# Binder substitutions against the putative sporulation protein YyaC

The target was the putative sporulation protein YyaC from Thermosyntropha, or possibly one domain of it.

Target sequence: MYRLEKHYAEPDIIENLAGVLHEIYLIYDAEPLFICLGSDRHILDCFGPLTGTMAKELAPDLCLYGTLDEPIHSGNIGLFMEKIKEKYNKGYVIIAVDASLGNIRDLGVIRIREGPILPGKALDKRLPPVGQIAITGIVGEKLGDKNLSSLKPKSIKHVYHMARVLSRAIALGHKRWE

Starting binder sequence: MKKSEELKERMEALAKADKENVREEMEAVAKEFGAKAIFDYDDEQEANYVAVTFKEDGGIESFVEYLEN

The predicted pose of the binder on its target:
């Protein structure tokens, strides 16, 4: 169940995304805190940290973690989430941003839904769920049980464009939460 | 016992129940505790789950329970 499901090239996508972020702010009565998940080592997995980097450049005082310089991924997310919980436990709704695989027809689609990102397992331990809201970008085709890291990416194009529109929407929304 | 621990125990018990209306009961339990229940599917685990969001000690907290059905 998506609050928004739109391709990055659709008209007014930045305004539509910012509008949904504003609705989330009102529903939770809390300022959004963005956690952008992913790695800087794989083109398809950099959607989160690229979005975070772009958003921080547009709005340096934004409450956001996960950038190309300081990525949050399966290897460090457990310890990071414990630290964030202690520091930002009050007054925030956590919005997780991550890459996803899906139908090839949905390549470049950005989705916003209620519910966490489930980062899966590392070293046979279940990683904690991240956030109350999930923003996902479809970066590639889901083929059987293949995961994102096993794919041979062909181009950064869709990742870049999704990150560009989402980062601008985040920055625009940030100005409206005052 | 904290309200959040009781809520989690109630949801864990319902997640293991073998009955058709478990989601309606989970929504009712969530409402009883002032929490929100969101149901979705985890492709990696190939399982349905409920994400429960609630306020405790001035913050927003969540947990996840996987459903057997």

All structures and binding effects described here were inferred by computation rather than observed in experiments.

1. The first variant carried I38->T in the binder's first strand, where isoleucine had packed against target E114. Weaker binding was computed than for the starting design, which remained the reference. Threonine still met E114, and binder K36 now packed there too, but the smaller, more polar side chain probably covered the glutamate's carbon stem less well.

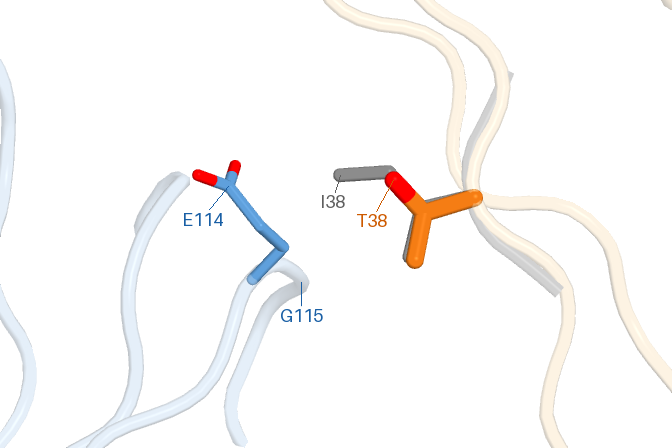
I38->T beside target E114 and G115, with the old side chain gray, the new one orange and target residues blue, as in all close-ups. Throughout, dashed lines are the polar contacts of just the one model drawn; the text goes by what most predictions agree on, which may be fewer bonds.

2. D40->N changed a first-strand aspartate that had only grazed target R113. The predicted hold on the target tightened, and this variant became the reference. Asparagine touched R113 just as lightly, so the contacts did not explain the gain. Removing a negative charge may have helped on a strand that also faced target E114.

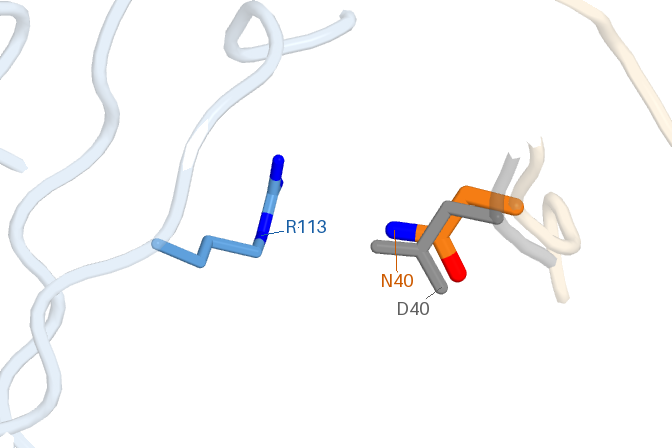
D40->N shown with target R113.

3. G59->T added a side chain in the binder's third strand, where glycine had brushed target N89 and K90. The modelled association was disfavored relative to the reference. Threonine made only marginal contact with target N89 and G91, and binder T53 lost its packing on target Q132. Branching so close to the backbone may have fitted poorly beside this target loop.

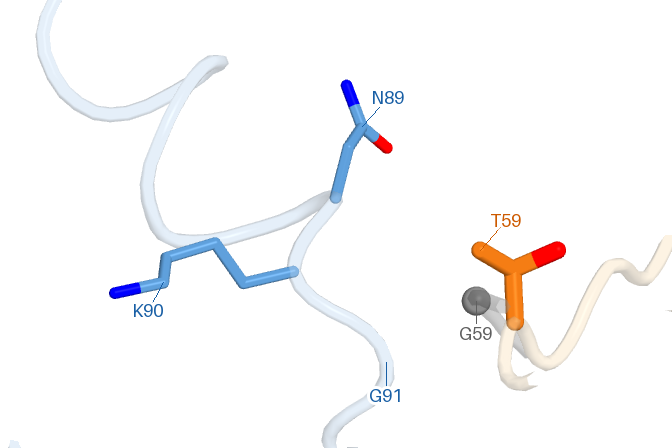
G59->T shown with target N89, K90 and G91.

4. D57->L replaced a binder loop aspartate that had been in faint contact with target K90. Its computed effect on binding was strongly unfavorable. Leucine found no lasting partner on the target, although binder V64 gained packing against target L118. The aspartate may have supported the loop's shape or offered a loose attraction to the lysine, neither of which leucine would reproduce.

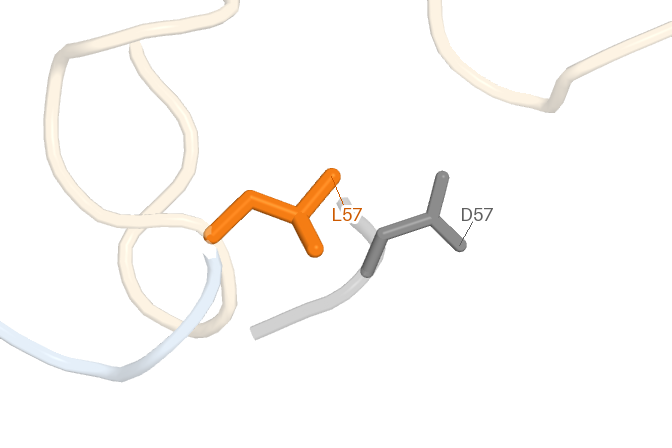
D57->L, with the old binder overlaid on the new pose and no target residue close enough to be drawn.

5. A51->G removed the methyl group that had rested against target P116 from the binder's second strand. Introduced into the reference, it was a large setback for predicted binding. The variant could not be placed reliably on the target. Glycine probably left a gap against the proline ring and also made the strand more flexible.

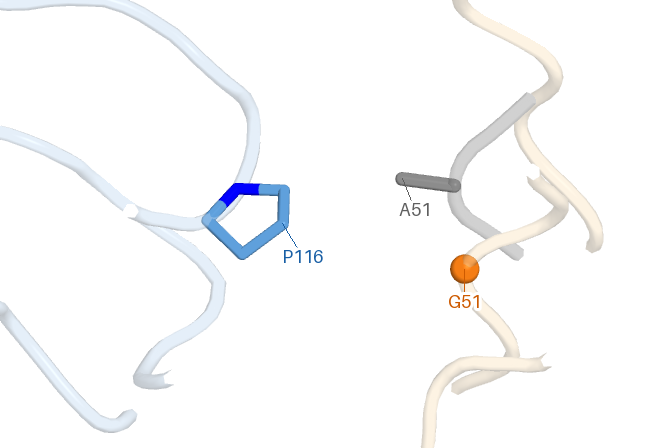
A51->G shown with target P116.

6. G59->A put a methyl group on the glycine lying at the fringe of target N89 and K90. It left the design a stronger binder in the prediction and was carried forward alongside N40. Alanine packed against N89, apparently filling a little space without the branching of threonine. It may also have stiffened the backbone.

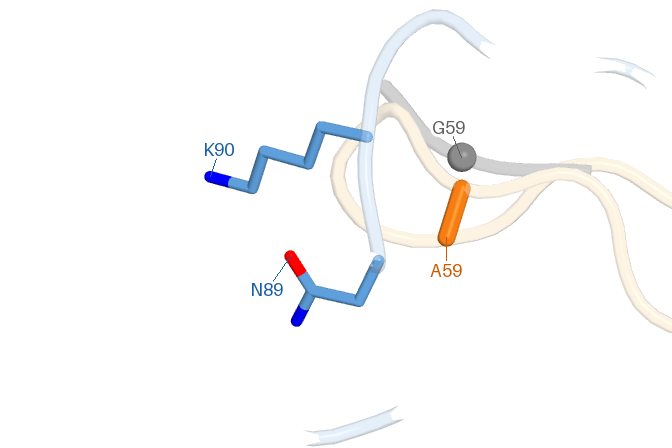
G59->A shown with target N89 and K90.

7. S62->Y exchanged a third-strand serine that had hydrogen-bonded to target Q132. Far weaker binding was computed, and no dependable pose emerged. Tyrosine also has a hydroxyl, but carries it at the far end of a large ring. That ring probably could not fit where the short serine had reached the glutamine.

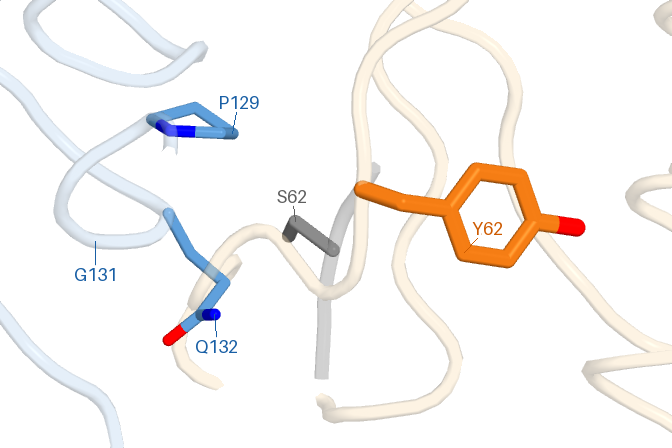
S62->Y overlaid on the earlier design's pose, with target P129, G131 and Q132.

8. I60->E altered the third-strand isoleucine that had nestled against target Y28, V93 and Q132. With this substitution, the modelled hold loosened sharply, and the binder's position became uncertain. Glutamate likely gave up the hydrophobic fit against tyrosine and valine while bringing a charge to a site where shedding water would be costly.

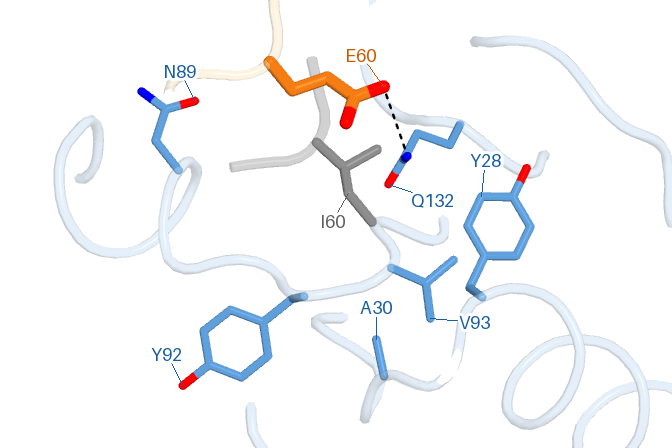
I60->E shown with target Y28, A30, N89, Y92, V93 and Q132.

9. A51->S added a hydroxyl to the binder alanine that had packed on target P116. The predicted association was heavily disfavored relative to the reference, with no well-defined arrangement of the two chains. Serine is only a little larger than alanine, so polarity was a plausible cause: a proline ring offers a hydroxyl no hydrogen-bonding partner.

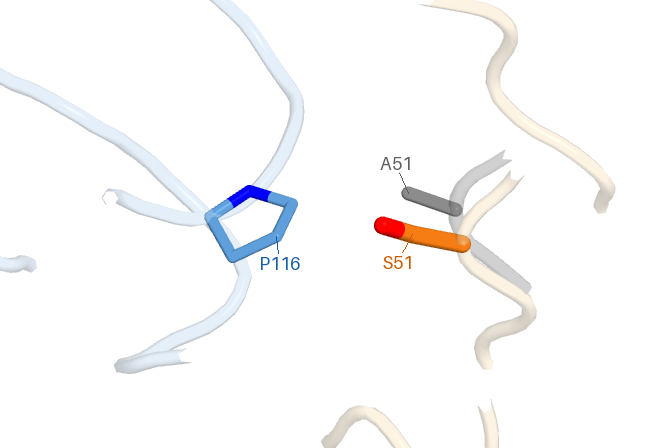
A51->S overlaid on the earlier design's pose, with target P116.

10. E61->M replaced a third-strand glutamate that had skimmed target K85 and Q132. The computed effect on binding was essentially null, and E61 was retained. Methionine kept only a glancing contact with Q132. Neighboring side chains on a strand point to opposite faces, so this one probably faced away from the patch occupied by binder I60.

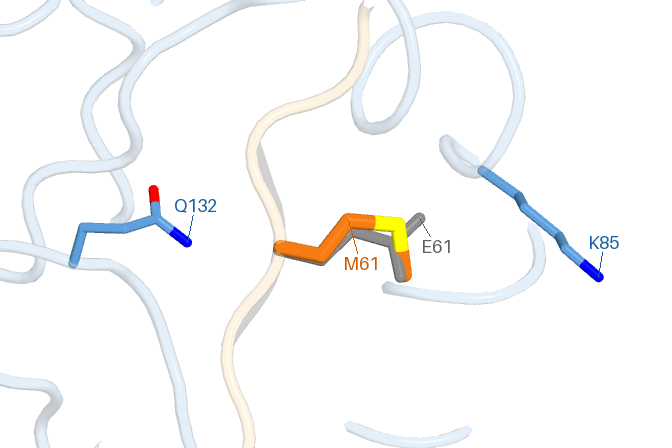
E61->M shown with target K85 and Q132.

11. A59->K lengthened the binder side chain that had packed against target N89. It was a roughly neutral change for predicted binding, and the reference kept alanine. Lysine also packed on N89. Its first side-chain carbon could presumably stand in for the methyl group while the flexible, charged end added little. Unlike threonine, it had no branch near the backbone.

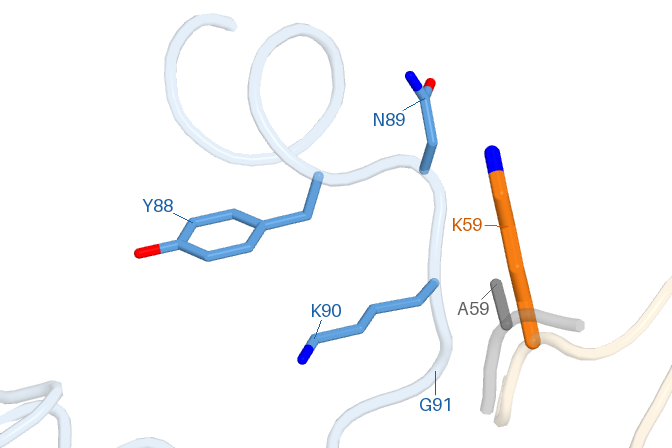
A59->K shown with target Y88, N89, K90 and G91.

12. S62->T added a methyl group to the binder serine that had formed a hydrogen bond with target Q132. It left the design a stronger binder by computation and joined N40 and A59 in the reference. Threonine preserved the hydrogen bond and also packed against target P116, so it likely served a polar and a nonpolar neighbor at once. Binder K36 also no longer lay close to the similarly charged target R3, which may have contributed.

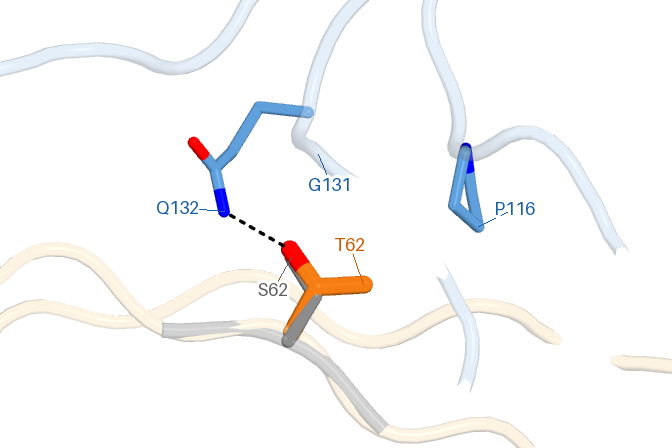
S62->T shown with target P116, G131 and Q132.

13. T62->F put an aromatic ring in place of the binder threonine that had engaged both target P116 and Q132. Much weaker binding was computed, and the model settled on no trustworthy pose. Phenylalanine could not supply the hydrogen bond and was probably too bulky, like tyrosine before it. Only the small hydroxyl-bearing residues had suited this position.

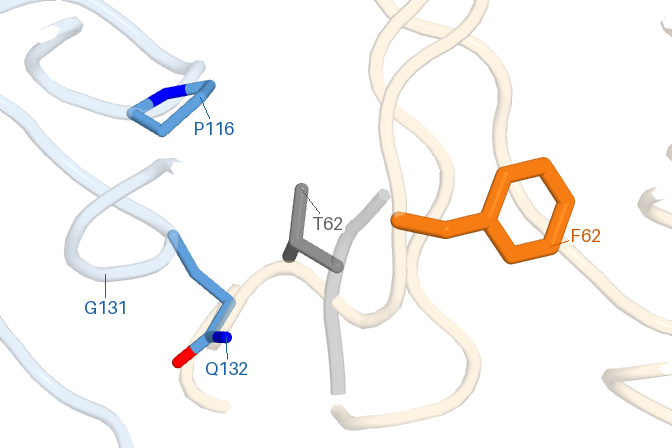
T62->F overlaid on the earlier design's pose, with target P116, G131 and Q132.

14. I60->S shortened the binder side chain that had lain against target Y28, V93 and Q132. The predicted hold loosened greatly. Serine hydrogen-bonded to Q132, but the packing disappeared and binder T62 lost its own bond to that glutamine. Elsewhere, binder Y66 gained a hydrogen bond to target R126, and binder K36 again approached target R3. Together with the glutamate variant, this suggested that position 60 needed nonpolar bulk, for which new hydrogen bonds were a poor exchange.

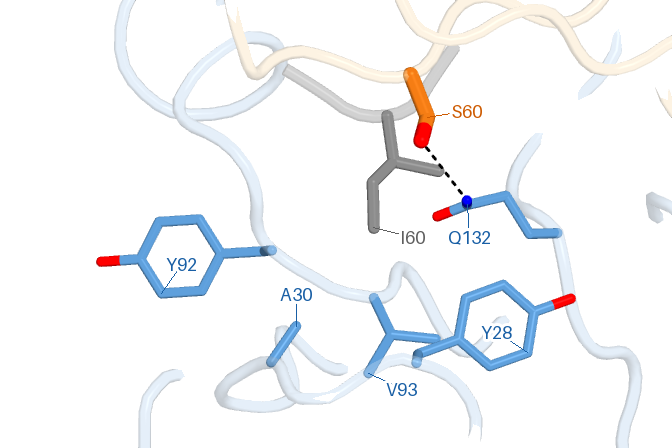
I60->S shown with target Y28, A30, Y92, V93 and Q132.

15. A51->L enlarged the binder alanine that had sat against target P116. For this variant, the modelled association was strongly disfavored relative to the reference, and no reliable placement was found. Leucine was nonpolar but probably too large. The three substitutions at this position pointed to a snug space suited to a single methyl group.

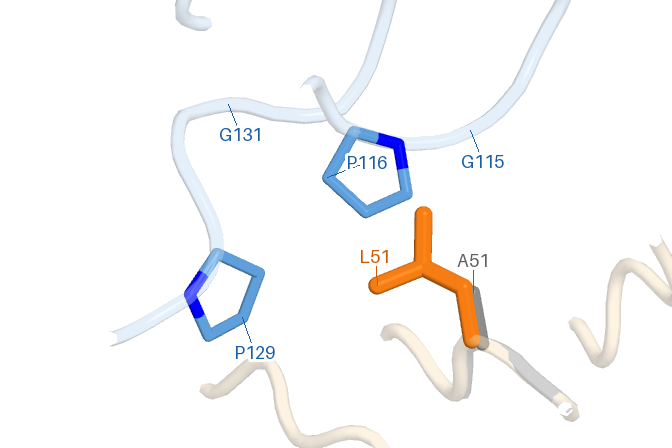
A51->L overlaid on the earlier design's pose, with target G115, P116, P129 and G131.

16. K55->R changed a second-strand lysine that had hydrogen-bonded to the backbone of target Y28. Its predicted effect on binding was about nil, so K55 stayed. Arginine made the same bond, although binder A59 lost its packing on target N89. Either long, positively charged side chain seemed able to reach the target backbone.

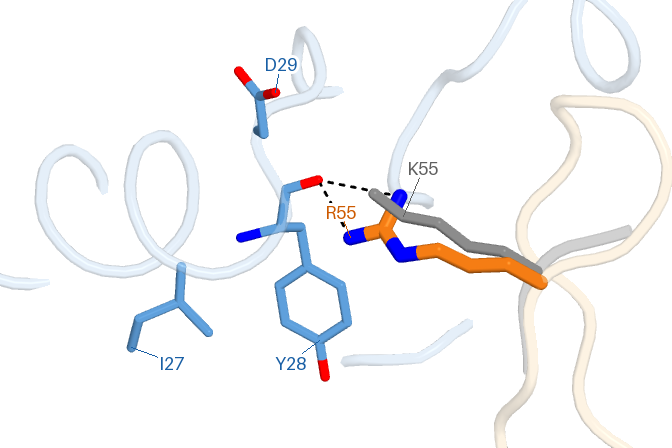
K55->R shown with target I27, Y28 and D29.

The best design overall combined D40->N, G59->A and S62->T. It was predicted to bind far better than the starting design, and its interface was modelled with confidence.

Final binder sequence: MKKSEELKERMEALAKADKENVREEMEAVAKEFGAKAIFNYDDEQEANYVAVTFKEDGAIETFVEYLEN

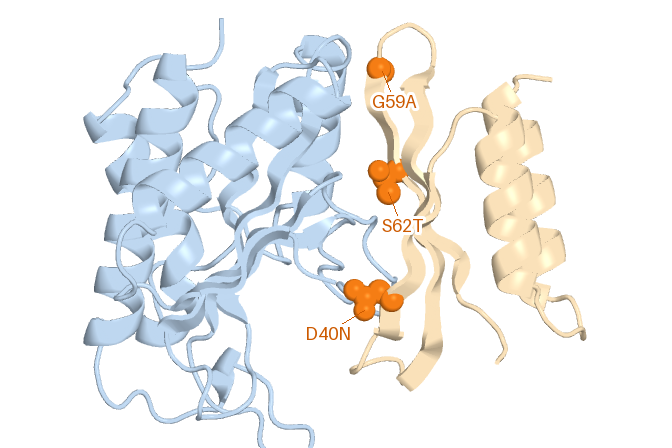
The whole final complex, with the target pale blue, the binder pale orange and the side chains that differ from the start as orange spheres.

The predictions favored a closely fitted core at binder positions 51, 60 and 62. Position 51 needed alanine against target P116. Position 60 needed hydrophobic bulk, supplied by isoleucine, against target Y28, V93 and Q132. Position 62 did best with threonine, which touched P116 while hydrogen-bonding to Q132.

Around that core, the models preferred isoleucine to threonine at binder position 38, asparagine to aspartate at 40, and aspartate to leucine at 57. Alanine or lysine suited position 59, lysine or arginine suited 55, and glutamate or methionine served equally at 61. Other contacts in the final model were not tested by substitution, including the salt bridge from binder K36 to target E114, a backbone hydrogen bond between binder G58 and target G91, and the packing of binder Y49, V64 and Y66 on target L118, P129 and R126, respectively.

The changes to avoid, according to the predictions, were making position 51 smaller, larger or polar, placing a polar or charged residue at 60, putting an aromatic ring at 62, and using threonine at 59. Where added size helped the modelled binding, it was a single methyl group that reached a nearby target residue.